# A nanobody against a DsrE/DsrF-like protein

Target, a DsrE/DsrF-like protein from the Bacteroidota/Chlorobiota group: MKRATTYLLGVLLISFFVTSLQAQEKDKLQDKEGLFLHITTSYDNPHRLLMPLKMATMMANDKAVLIYMDIEAVKILVKGSKDITHPDFESAHTYIKKLLEMGVEIYACPTCLKVAGFKTEDLMDGIKPANKERFFNFTKGRILSLSY

Starting nanobody: QVQLQESGGGLVQAGGSLRLSCAASGRTKYVNTMGWFRKAPGKEREFVAAIRLYNGRIYYADSVKGRFAFSRDNAKNTVYLQMNSLKPEDTAVYYCVAVRGRFNLDRTDSEDYYWGQGTQVTVSS

The target site combined a loop around L29 and Q30, helix residues L100 to M102, strand residues A64 and E105, and a stretch from D125 to K140. Numbering is sequential along each chain, without an antibody scheme, and every mutation is in the binder. All structures and outcomes were computed, and none came from an assay.

1. R102Y and R107Y changed CDR3. R102 had touched target A64 and E105 and hydrogen-bonded to the F138 backbone, while R107 lay against the like-charged target R134. For this variant, the interface was predicted to be weaker. Y102 kept the hydrogen bond but left A64, and Y107 only grazed the target. Removing a likely repulsion was evidently not enough.

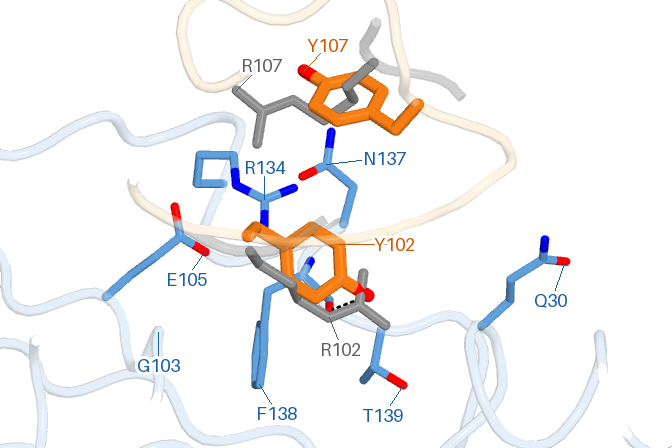
R102Y and R107Y near target E105, R134 and F138, with old side chains gray, new ones orange and target residues blue. In every panel, a dashed line is a polar contact in that particular model; only those that persist from model to model count as bonds in the text.

2. Y30Q replaced a CDR1 ring that rested on target L100, E101 and D125. Making this mutation sharply lowered predicted binding. No reliable complex emerged, suggesting that glutamine could not replace the broad aromatic surface.

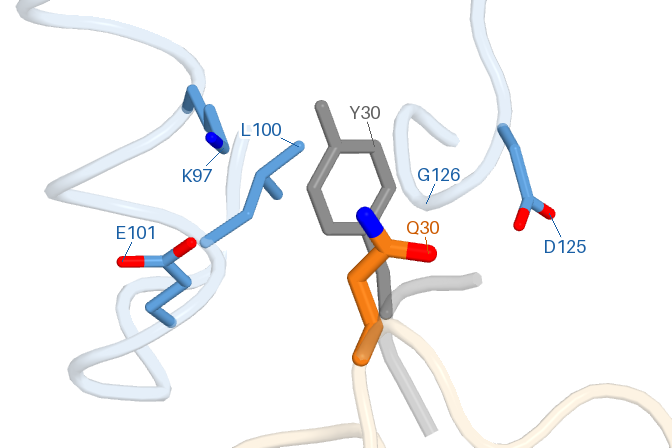
Y30Q beside target L100, E101 and D125.

3. R102K was paired with L105V in CDR3, where the leucine touched target Q30 and hydrogen-bonded to it through its backbone. Predicted binding went down. K102 retained only target E105, and V105 touched Q30 without the hydrogen bond. Either shortened side chain could have loosened the loop's fit.

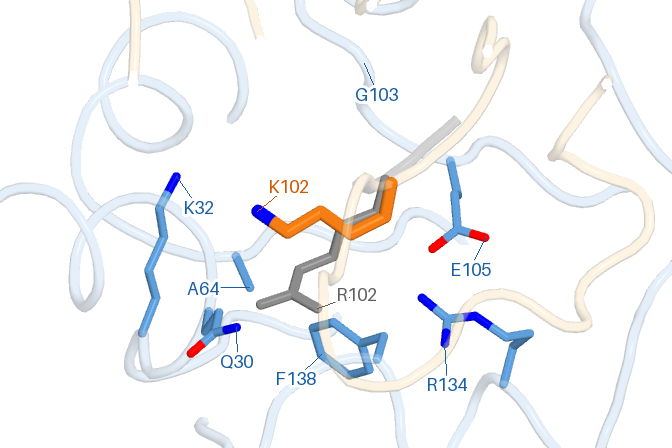
R102K near target A64, E105 and F138.

4. R100S and R102H removed two CDR3 arginines, one salt-bridged to target D125 and the other reaching A64, E105 and F138. Relative to the working design, the modelled association weakened greatly. The binder could not be placed with confidence, and the two mutations' effects could not be separated.

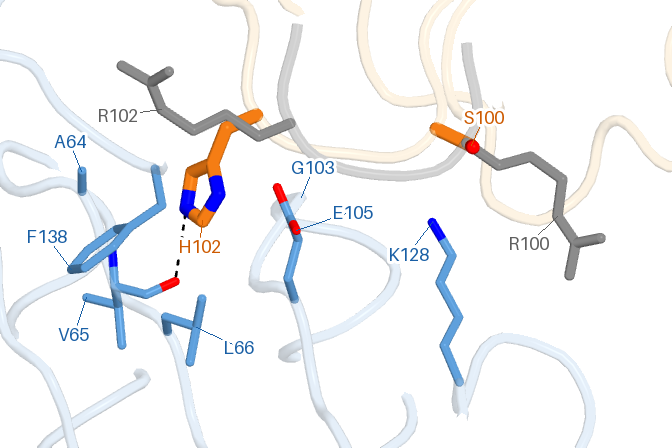
R100S and R102H near target A64, E105 and K128.

5. R102F and L105T altered the residues lying against target A64 and Q30, respectively. The predicted interface was much poorer, with no dependable binding mode. A rigid ring at 102 or a small polar group at 105 may have fitted badly.

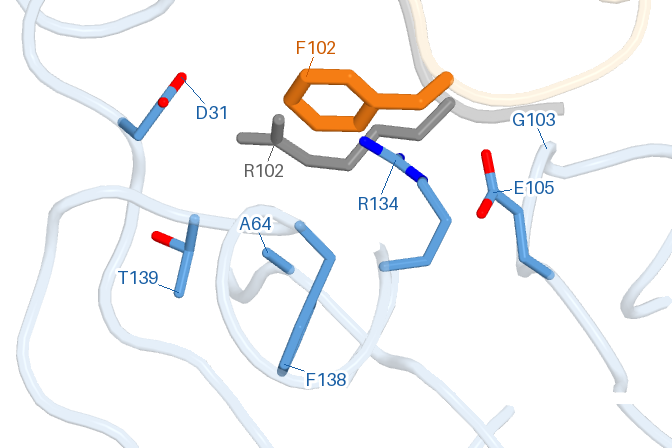
R102F near target A64, E105 and F138.

6. R100E reversed the charge facing target D125, and F103L removed a CDR3 ring from target L29. With these mutations, expected binding fell steeply and the docking became uncertain. Repulsion from D125 and reduced cover of L29 were both plausible causes.

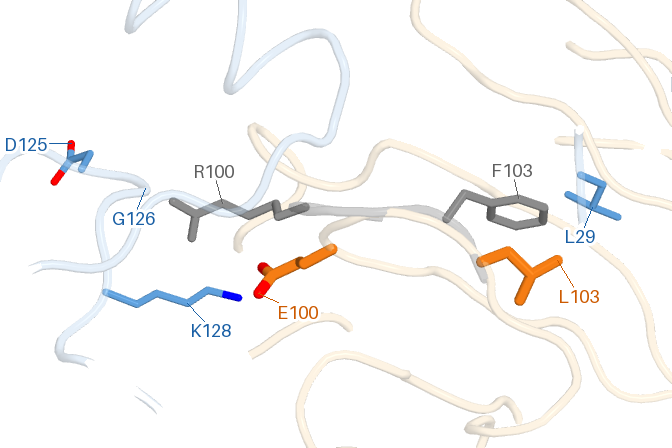
R100E and F103L with target D125 and L29.

7. Y30R and R102T replaced the ring on target L100 and the arginine on target A64. Predicted binding dropped heavily, leaving no trustworthy arrangement. The result echoed Y30Q in suggesting a need for an aromatic residue at 30, although T102 may have contributed.

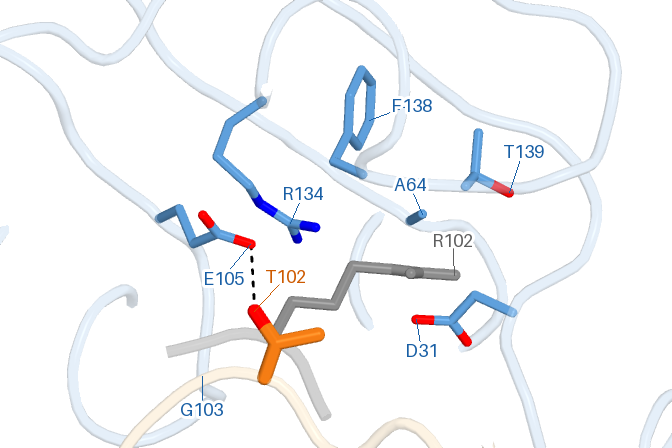
R102T near target A64, E105 and F138.

8. Y54M removed a CDR2 tyrosine that hydrogen-bonded to target N61 and touched M102, while N104Y enlarged a CDR3 residue that skimmed target N137. Compared with the working design, the modelled association hardly changed. M54 met target E101 and M102, and Y104 met R134 and F138, hydrogen-bonding to the former. These gains may have offset the lost N61 bond. Neither mutation was kept.

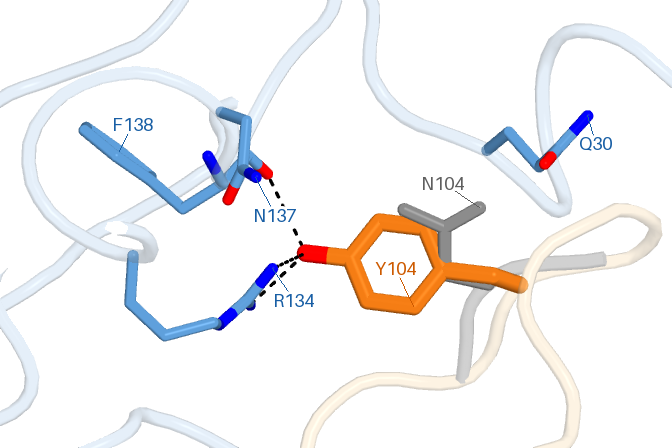
N104Y near target R134, N137 and F138.

9. R57Y removed a CDR2 positive charge close to target K28. The variant was predicted to bind about as well as before. Y57 only brushed target E25 and K28. Binder R102 gained a salt bridge to target D31, but hydrogen bonds to F138 and Q30 disappeared, perhaps cancelling the benefit. The mutation was set aside.

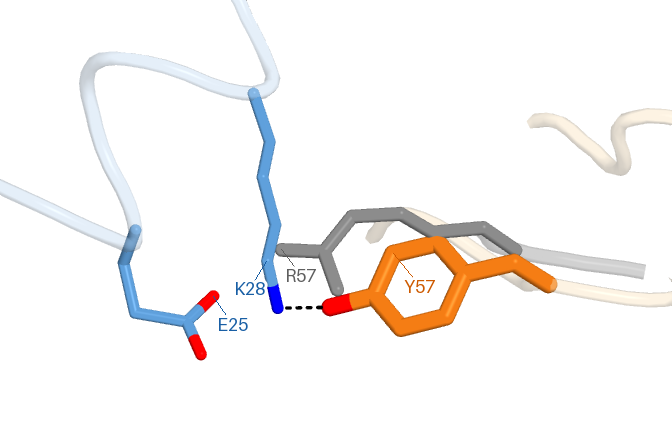
R57Y beside target E25 and K28.

10. Y30W enlarged the ring on target L100, E101 and D125. Making it left predicted binding essentially level. Tryptophan kept those contacts, reached K97 and hydrogen-bonded to D125. The site appeared to accept a larger aromatic residue without rewarding it, and Y30 stayed.

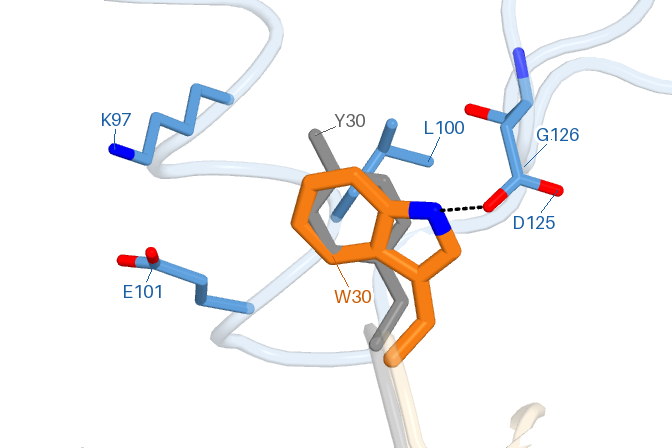
Y30W against target K97, L100, E101 and D125.

11. N32K in CDR1 and G101Y in CDR3 enlarged two residues at target G103, which the asparagine touched and the glycine barely reached. Predicted binding declined drastically, and no convincing complex formed. Because a target glycine lets a partner approach its backbone closely, the added bulk probably lacked room.

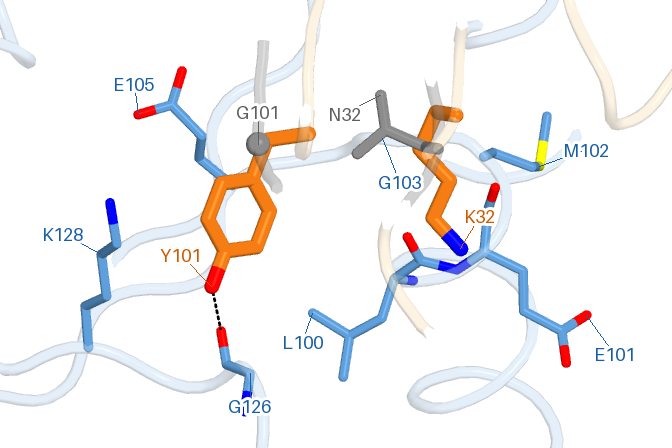
N32K and G101Y around target M102, G103 and E105.

12. Y54K and G101K put lysines in place of the tyrosine bonded to target N61 and the glycine near target G103. Against the working design, the computed association was far weaker, with no settled placement. Crowding at 101 again seemed possible, as did a cost from losing the ring at 54.

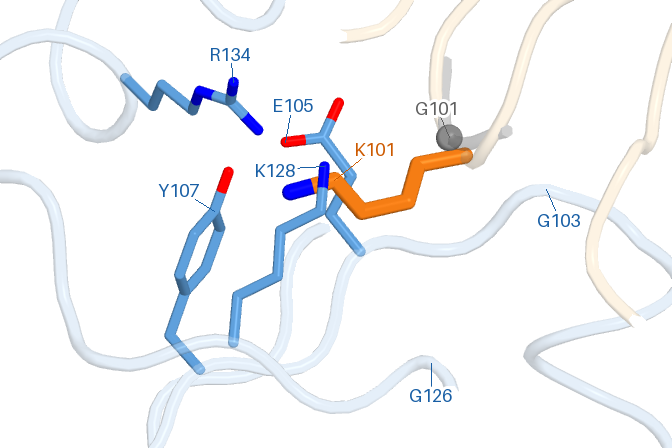
G101K, laid onto the earlier design's pose, near target G103, E105 and K128.

13. Y30W, at the target L100 patch, was combined with F103H, at the ring touching target L29. The interface was predicted to be much worse and could not be modelled reliably. Since Y30W alone had been tolerated, suspicion fell on the smaller, more polar histidine as a partner for leucine.

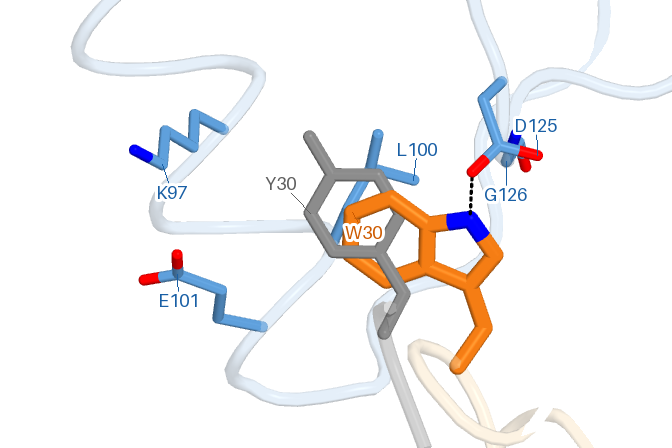
Y30W near target L100, E101 and D125.

14. R57Y, near target K28, was combined with R100K, at the salt bridge to target D125. Together they raised predicted binding, and both entered the working design. The binder shifted: Y57 hydrogen-bonded to target E25, K100 only grazed G103, and binder K29 took over the D125 bridge. R57Y alone had been neutral, so the gain seemed to require R100K, by itself or in combination.

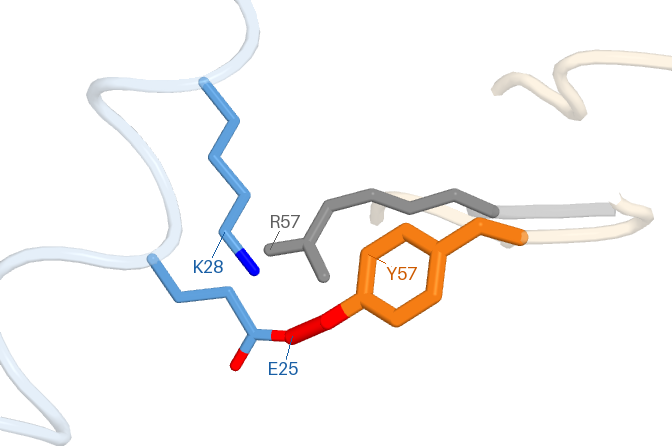
R57Y with target E25 and K28.

15. N32L replaced the asparagine on target G103, and D106H replaced a CDR3 aspartate against target Q30 and K140. Expected binding fell a long way, and the complex was poorly defined. Leucine may have crowded the target backbone, or histidine may have forfeited an attraction to K140.

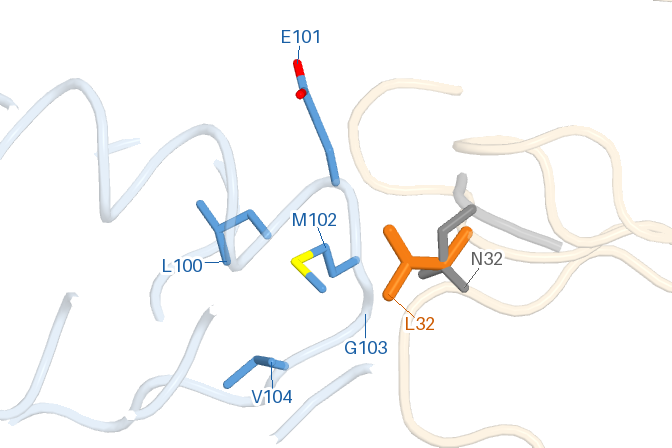
N32L, laid onto the earlier design's pose, near target M102 and G103.

16. Y59P removed a CDR2 ring from target K28 and L29, while R102I replaced an arginine that now touched target A64, salt-bridged to D31 and hydrogen-bonded to the A60 backbone. Relative to the working design, the modelled association strengthened greatly, and both were carried forward. The binder shifted again, with P59 on target L29. I102 sat against A64, E105 and F138, keeping a backbone hydrogen bond to G103 and adding one to E105. A branched, nonpolar side chain plausibly suited this strand surface, but neither mutation was tested alone.

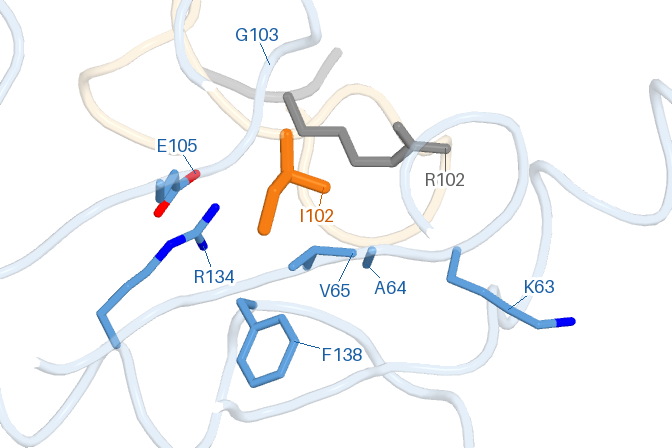
R102I among target A64, G103, E105 and F138.

17. Y57G removed a CDR2 side chain that now had no steady target contact, and S110E changed a CDR3 serine at the fringe of target R134. The predicted interface was far weaker. E110 formed a salt bridge with R134, but binder F47, R52 and Y54 lost their respective links to target L29, M102 and N61. Glycine may have loosened CDR2, or the new bridge may have drawn the binder out of position.

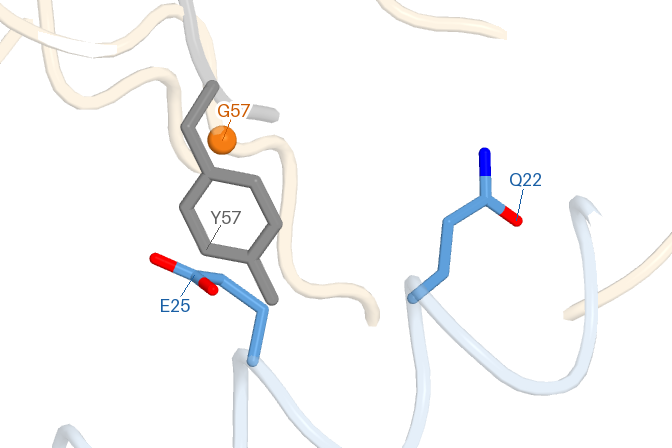
Y57G near target Q22 and E25.

18. R107Y replaced an arginine that now touched target N137 and hydrogen-bonded to its backbone. Making this mutation increased predicted binding, and it was kept. Y107 lay across target N137, T139 and K140, where an uncharged ring probably suited the basic surroundings. Its weaker showing in variant 1 may have reflected the accompanying R102Y or the earlier binding position.

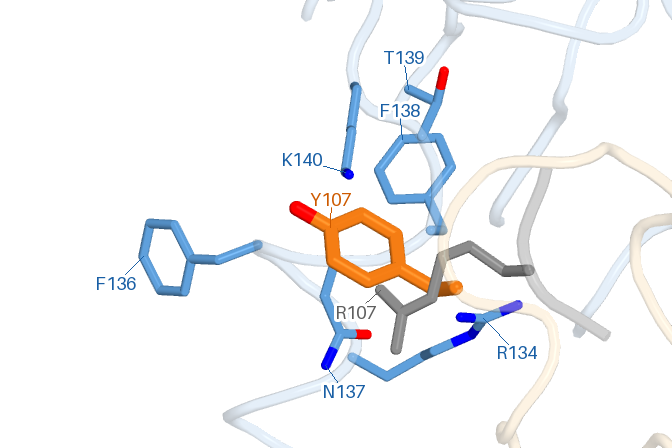
R107Y against target N137, T139 and K140.

The best design carried R57Y, Y59P, R100K, R102I and R107Y, and was predicted to bind far better than the start, with a confidently modelled interface.

Final nanobody: QVQLQESGGGLVQAGGSLRLSCAASGRTKYVNTMGWFRKAPGKEREFVAAIRLYNGYIPYADSVKGRFAFSRDNAKNTVYLQMNSLKPEDTAVYYCVAVKGIFNLDYTDSEDYYWGQGTQVTVSS

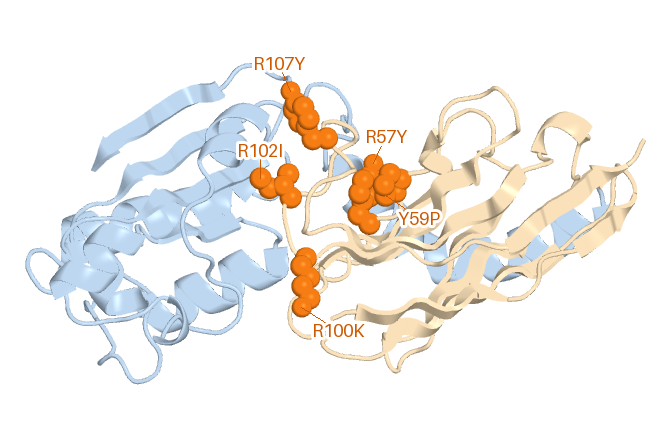
The final complex, with the target pale blue, the binder pale orange and side chains that differ from the start as orange spheres.

For this target, the predictions favored an aromatic residue at binder position 30 over target L100 and E101, and nonpolar cover of target L29 by F47, P59, F103 and L105. In CDR3, they favored isoleucine at 102 against target A64 and F138, in the company of P59, and tyrosine at 107 along target N137 to K140. Polar contacts completed the modelled interface: binder Y54 bonded to target N61, D106 to the Q30 and K140 loops, K29 to D125, and E111 and D112 to K128.

The predictions disfavored glutamine at binder position 30. Less certainly, because these changes came in pairs, they argued against bulk at 32 and 101, smaller residues at 103 and 105, serine or glutamate at 100, histidine at 106, and G57 with E110. An added hydrogen bond or salt bridge did not by itself ensure better predicted binding.